Side-chain swaps in a minibinder against a fruit fly protein

The binder covers a leucine-rich helix near the target's N-terminus, a patch of neighbouring strands and a short C-terminal helix. The target is a carboxypeptidase activation peptide domain-containing protein from the melanogaster group.

Target sequence: MRPLIALLLLITAWKSSLSDPILPRSYENYSVYKVFIKTRSDQQVIDGLLKDTDNYNLWHRGLKVVHIMVSPMGKDSFLALMRKENIVVEVLIKNVQTLIDRY

Starting binder, a helical protein of 90 residues: SEEEAIQKLIEAVRRLSFEVLRELKEKYGISDEDEEEVRSTIEGFLRELEEAAKLPPEERREALSQLAYNLLLKFMWYVRKFKEEFKRAQ

Predicted starting complex, target first:
């Protein structure tokens, strides 16, 4: 995938211009969840989580489905909130670092 | 200028992302439904990048970097997913 390699190089060059590392050095135990949205309230719950960008990052926003990356530190709170709000979730990627290591 | 560099970044990400989509279609023959999902993902990330470009200077470089990297990770996942689906269809 030549355009994927080009994208990696572009991002690497852009990141090298930053004075401090801002992104996690490791994505070990970061998970991506598929979140099934039933109501507008469900979207509002997710929007609340996304304010904490250290722990929660949006990977897809649709009307019926959201994908969200969750740090190891944020996982328990995420799952508890989904249970409290009766929001169905599915694991899309159990460990993002495994994805990275295969490239 | 920094603003000019940011616009060049966003435009490069746009062009490369649609090249990734084109290669997914060509190499793995993804369905129309899958193509639309990938296209929707690309467009969503591009909107987020353009919004991040409007943040204060002290915040925008980090936000742009994080968004661009998350898009790259998502593409790595799509490539793995569609490659495996293609192999199973053989």
């Amino acid at each position: 995938m030549r355009p994927l390699i080009a994208l990696l190089l572009l991002i690497t060059a852009w990141k090298s211009s930053l004075s401090d590392p801002i992104l996690p050095r490791s994505y070990e135990n970061y998970s991506v969840y598929k979140v099934f949205i039933k109501t507008r309230s469900d979207q509002q719950v997710i929007d609340g989580l996304l304010k904490d960008t250290d722990n929660y990052n949006l990977w897809h926003r649709g009307l019926k489905v959201v994908h969200i990356m969750v740090s190891p530190m944020g996982k328990d709170s995420f799952l508890a909130l989904m249970r409290k709000e009766n929001i169905v979730v599915e694991v899309l990627i159990k460990n993002v670092q495994t994805l990275i290591d295969r490239y | 200028s920094e603003e000019e560099a940011i616009q060049k970044l966003i435009e490069a990400v746009r062009r490369l992302s649609f090249e990734v989509l084109r290669e997914l279609k060509e190499k793995y023959g993804i369905s129309d439904e899958d193509e639309e999902e990938v296209r929707s993902t690309i467009e969503g990330f591009l909107r987020e990048l353009e919004e991040a470009a409007k943040l204060p200077p002290e915040e925008r470089r980090e936000a742009l970097s994080q968004l661009a990297y998350n898009l790259l990770l998502k593409f790595m996942w799509y490539v793995r997913k569609f490659k495996e689906e293609f192999k199973r269809a053989q």

All structures and binding outcomes here are computed, and none comes from an experiment. Each trial swaps binder residues in the working design, the best variant so far.

Problem 1. Binder Leu9 rests against target Leu10 and Trp14, and binder Thr41 hydrogen-bonds to target His60. What do L9V and T41N do?

Solution. Computed binding goes down sharply. The binder cannot be placed reliably, so no contacts show which swap is responsible.

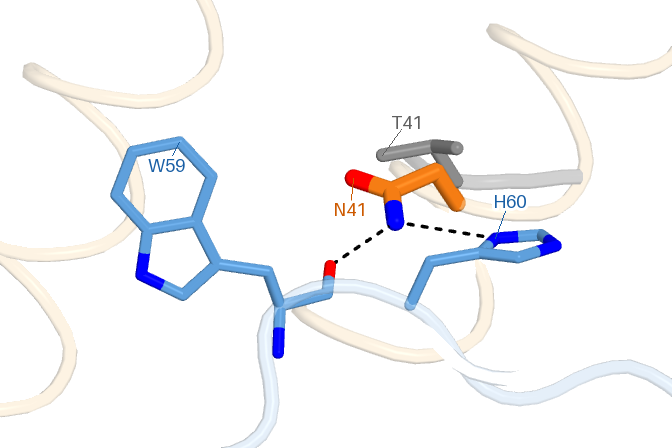
T41N is shown near target Trp59 and His60, with the old side chain gray, the new orange and target residues blue. In every panel, a dashed line is a polar contact in that particular model; the text counts only contacts that most of the models share.

Problem 2. Binder Tyr69 touches target Ile11 and Tyr27, while binder Leu72 meets target Leu4, Leu7, Leu8 and Ile11. How do Y69D and L72A fare?

Solution. The variant ranks higher and becomes the working design. Asp69 forms a salt bridge with target Lys15 and a hydrogen bond with target Tyr27, plausibly outweighing lost packing as Ala72 retains only target Ile11.

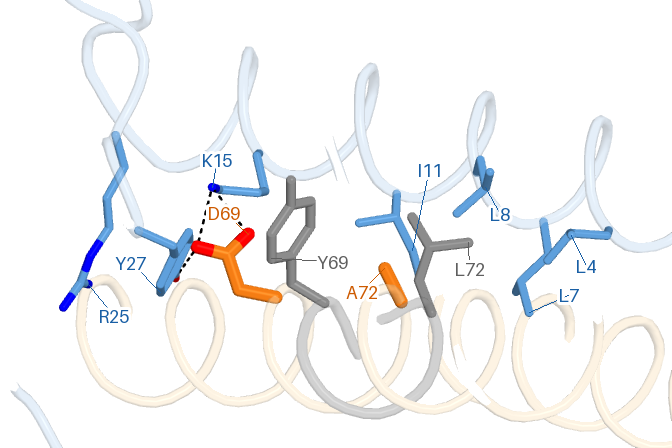
Y69D and L72A appear with target Leu4, Leu7, Leu8, Ile11, Lys15 and Tyr27.

Problem 3. Binder Val20 sits against target Pro3 and Leu4. What follows from V20S?

Solution. It scores far below the working design. Ser20 hydrogen-bonds to target Pro3's backbone but loses Leu4, suggesting that a polar bond cannot replace nonpolar packing here.

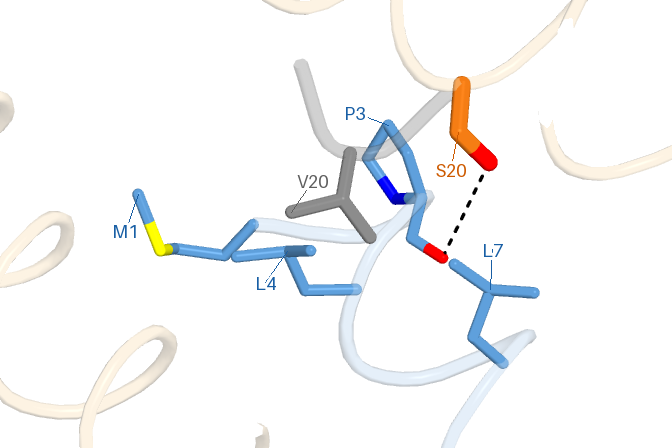
V20S is shown beside target Pro3 and Leu4.

Problem 4. Binder Asn70 hydrogen-bonds to target Asn57 and touches Trp59; binder Phe75 contacts target Leu7. What about N70W with F75K?

Solution. The variant is predicted to bind far more weakly. It docks differently, with Trp70 against target Tyr27, Asn57 and Met69, and Lys75 scarcely engaged. Added bulk or charge may disrupt the original fit.

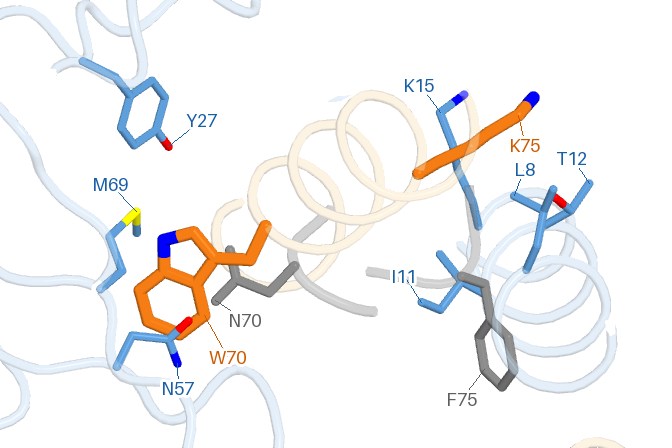
N70W and F75K appear near target Ile11, Tyr27, Asn57 and Met69, with the old binder overlaid on the new pose.

Problem 5. Binder Ser17 grazes target Leu7, and binder Val20 covers target Pro3 and Leu4. How do S17W and V20F compare?

Solution. They rank much lower. Trp17 still hardly reaches the target, and Phe20 leaves its partners for target Leu7, perhaps because the ring is too large for valine's place.

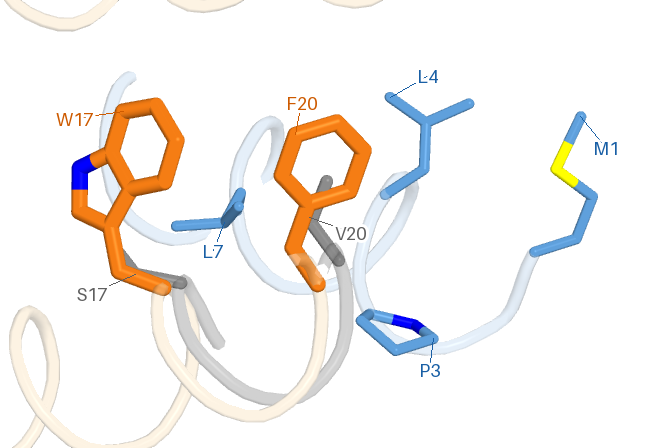
V20F and S17W are drawn with target Pro3, Leu4 and Leu7.

Problem 6. Binder Lys74 lies against target Trp59, hydrogen-bonding to its backbone and to target His67. What does K74A do?

Solution. Computed binding goes up greatly, and the swap is kept. Ala74 still touches target Trp59, and binder Glu37 now meets target His60. Confining a charged, flexible lysine probably costs more than its hydrogen bonds repay.

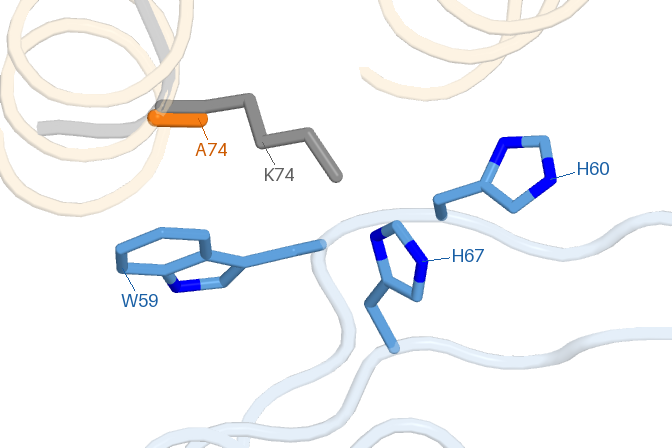
K74A is shown with target Trp59, His60 and His67.

Problem 7. Binder Glu59 has no lasting target contact, and binder Arg61 touches target Leu18. How do E59T and R61F fare?

Solution. The ranking hardly moves, so neither is kept. Thr59 remains unengaged, while Phe61 adds target Ile22, a gain possibly offset by losses elsewhere.

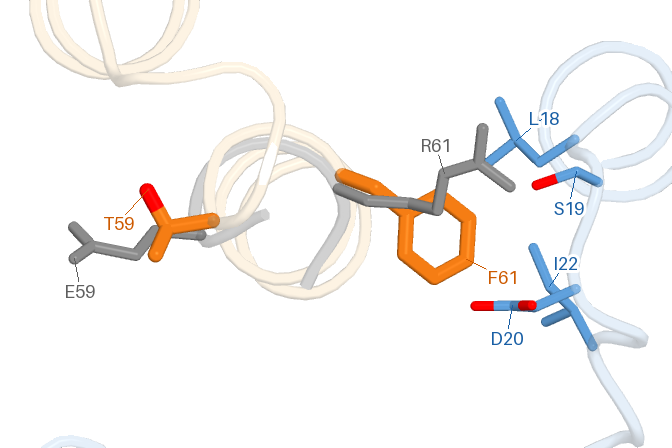
R61F and E59T appear with target Leu18 and Ile22.

Problem 8. Binder Val13 contacts target Trp14, and binder Glu48 skims target Leu58. What comes of V13L with E48I?

Solution. The pair is predicted to destabilize the complex. Leu13 adds target Leu10 and Ile11, and Ile48 stays peripheral. These contacts do not explain the decline.

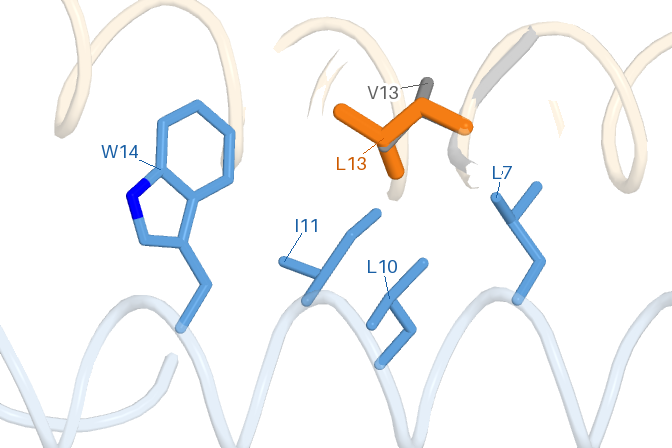
V13L is drawn among target Leu10, Ile11 and Trp14.

Problem 9. Binder Glu23 touches target Met1 and Pro3, while binder Ala68 brushes target Ile11 and Lys15. What do E23D and A68L do?

Solution. Computed binding holds about level, and the working design stays. Asp23 keeps the same partners. Leu68 meets target Ile11 and Trp14, perhaps balancing binder Asp69's lost packing against target Lys15.

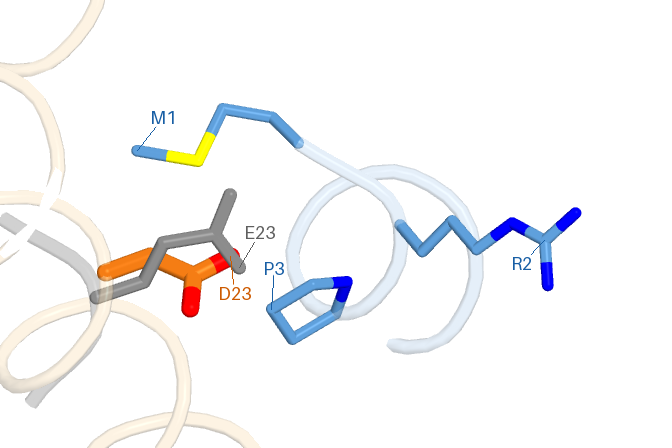
E23D is shown near target Met1, Arg2 and Pro3.

Problem 10. Binder Thr41 and Asn70 hydrogen-bond to target His60 and Asn57, respectively. How does a trial of T41G and N70Y turn out?

Solution. It ranks far lower. Gly41 loses its bond, Tyr70 keeps its own and adds target Met69, and binder Asp69 loses packing against target Lys15 and Tyr27. Glycine may loosen the helix, or tyrosine may displace its neighbours.

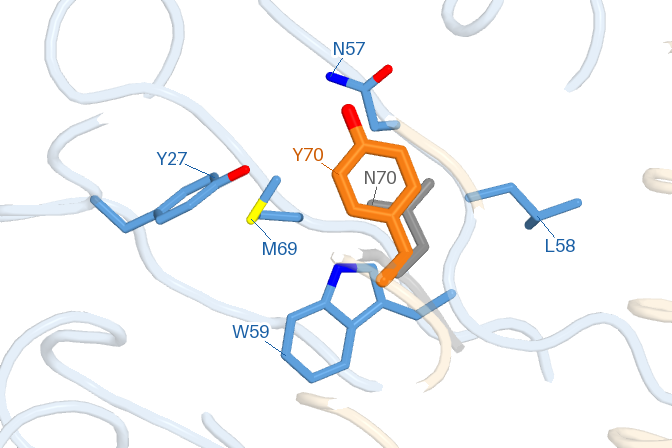
N70Y appears beside target Asn57, Trp59 and Met69.

Problem 11. Binder Leu71 and Phe75 both lean on target Leu7. What follows from L71F and F75H?

Solution. Computed binding goes down. His75 keeps that contact, but Phe71 loses it and only grazes target Ile11. Poorer packing or histidine's polarity could be responsible.

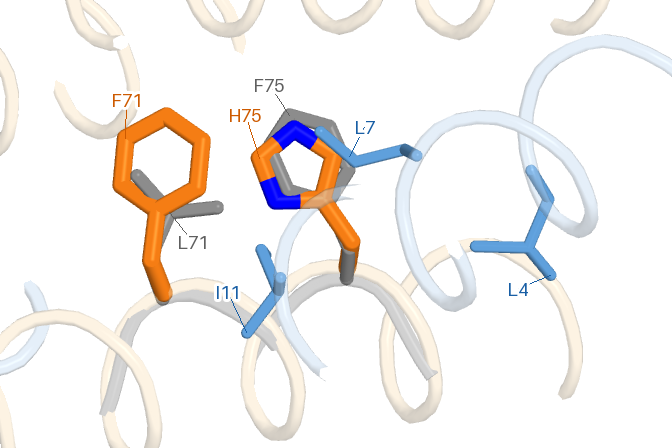
F75H and L71F are shown with target Leu4, Leu7 and Ile11.

Problem 12. Binder Ala68 lies just within reach of target Ile11 and Lys15. What does A68L do alone?

Solution. It scores about level with the working design and is set aside. Leu68 again engages target Ile11 and Trp14 while other contacts lapse, so the extra bulk seems merely to redistribute packing.

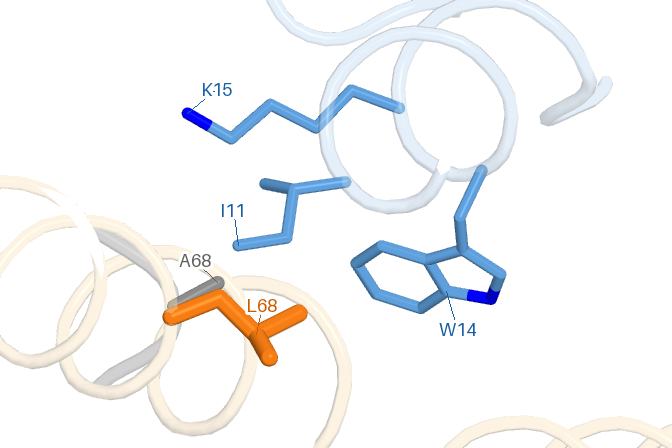
A68L is drawn with target Ile11, Trp14 and Lys15.

Problem 13. Binder Leu9 touches target Trp14, and binder Val20 meets target Pro3 and Leu4. What about L9Y with V20K?

Solution. Weaker binding is predicted. The binder shifts, putting Tyr9 against target Leu7, Leu10 and Ile11 and leaving Lys20 loosely near target Leu18. Lysine probably suits valine's nonpolar site poorly, though either swap could drive the move.

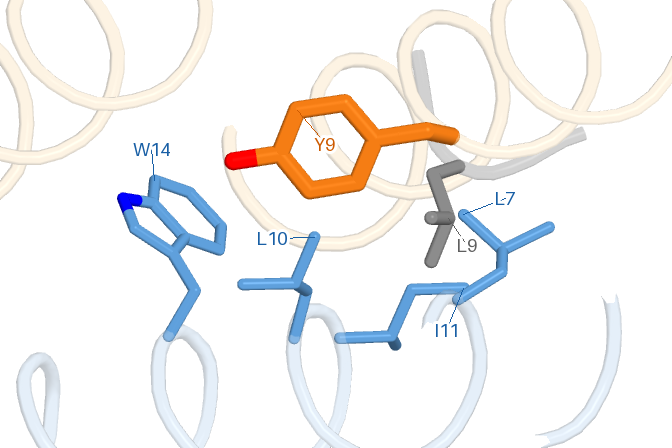
L9Y appears among target Leu7, Leu10, Ile11 and Trp14.

Problem 14. Binder Glu19 grazes target Pro3, and binder Ala72 contacts target Ile11. How do E19L and A72K fare?

Solution. Computed binding is essentially unchanged, and neither is kept. Leu19 settles against target Pro3 and Lys72 adds target Leu8, suggesting room for a longer chain without a net benefit.

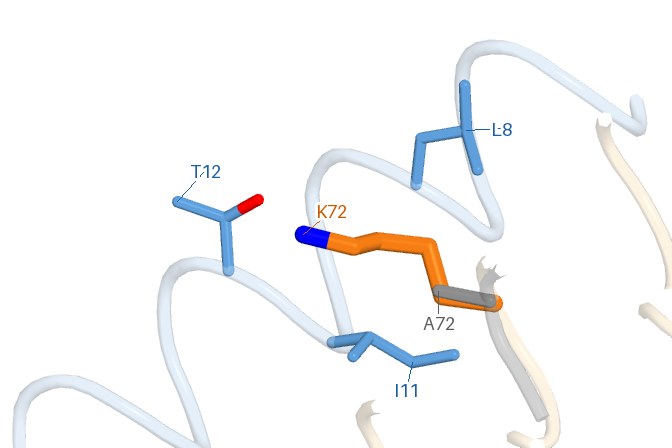
A72K is shown near target Leu8, Ile11 and Thr12.

Problem 15. Binder Glu19 skims target Pro3, while binder Phe75 rests on target Leu7. What do E19A and F75L do?

Solution. The variant scores above the working design and replaces it. Ala19 meets target Pro3, Leu75 only brushes target Leu4 and Leu7, and binder Leu9 and Ala12 gain target Leu10. Smaller side chains may let the helices seat better, but neither swap can be credited alone.

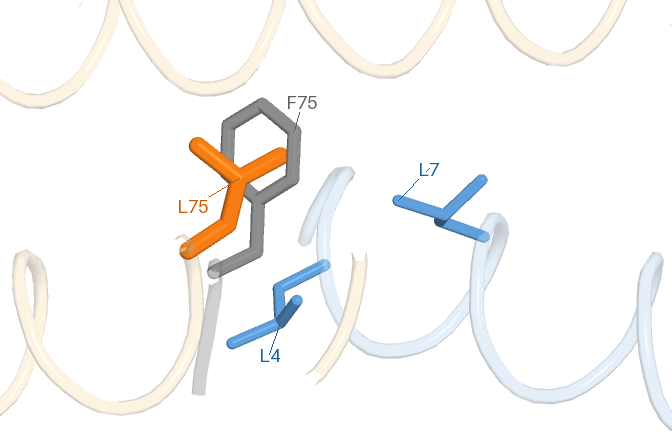
F75L is drawn beside target Leu4 and Leu7.

Problem 16. Binder Thr41 hydrogen-bonds to target His60, and binder Arg80 lies near the similarly charged target Arg102. What comes of T41I and R80A?

Solution. The variant ranks about the same and is not kept. Ile41 rests against target His60, and Ala80 grazes target Leu99. Relief of repulsion may offset the lost hydrogen bond, or both may matter little.

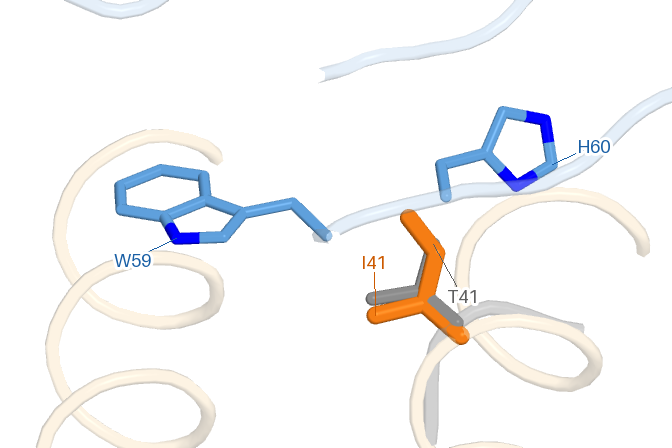
T41I appears with target Trp59 and His60.

Problem 17. Binder Leu9 touches target Leu10 and Trp14; binder Met76 spans target Leu4, Leu8, Leu99 and Tyr103. How do L9A and M76W compare?

Solution. They rank lower. Ala9 loses target Leu10, while Trp76 adds target Ile100. Lost leucine packing or crowding by tryptophan may be the cause.

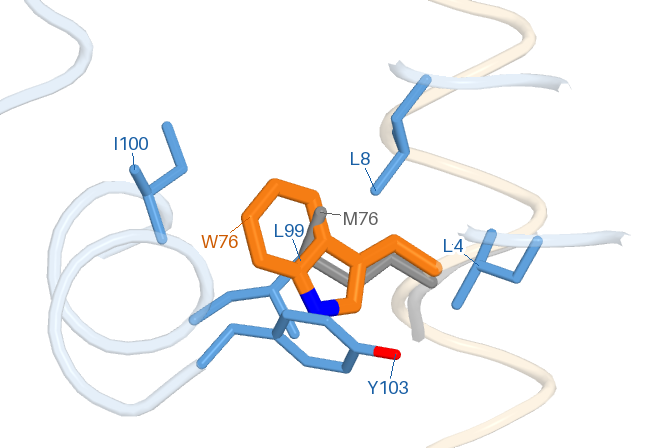
M76W is shown among target Leu4, Leu8, Leu99, Ile100 and Tyr103.

The best design comes from trial 15 and carries E19A, Y69D, L72A, K74A and F75L. It ranks far higher than the start, with a confidently modelled interface.

Final sequence: SEEEAIQKLIEAVRRLSFAVLRELKEKYGISDEDEEEVRSTIEGFLRELEEAAKLPPEERREALSQLADNLALALMWYVRKFKEEFKRAQ

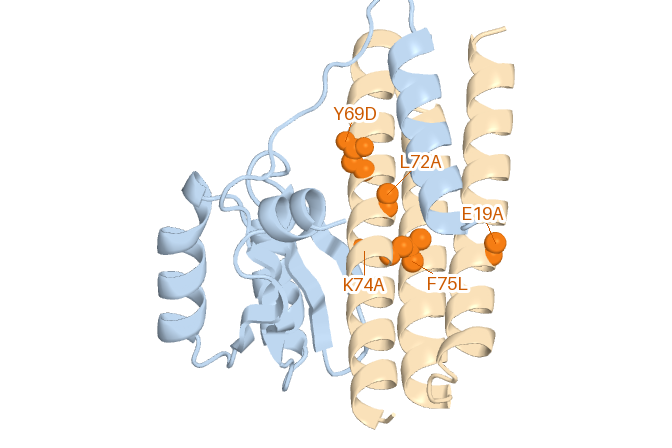
The final complex shows the target in pale blue and the binder in pale orange, with side chains changed from the start as orange spheres.

The predictions favor nonpolar coverage of the target's N-terminal helix by binder Leu9, Val13, Leu16 and especially Val20. Binder Met76 bridges the two terminal helices, while binder Phe45, Leu73 and Trp77 cover the strands around target Trp59 and Leu92. Beside that tryptophan, binder position 74 clearly does better with alanine than lysine. Paired swaps support binder Asp69, facing target Lys15 and Tyr27, together with binder Ala72, and likewise binder Ala19 with Leu75.

The predictions argue against serine at binder position 20. Less certainly, because the swaps come in pairs, they disfavor bulky or charged residues there, aromatics at 70, polar residues at 75 and replacing Leu9. Overall, they favor side chains that fit their site over those that merely add contacts.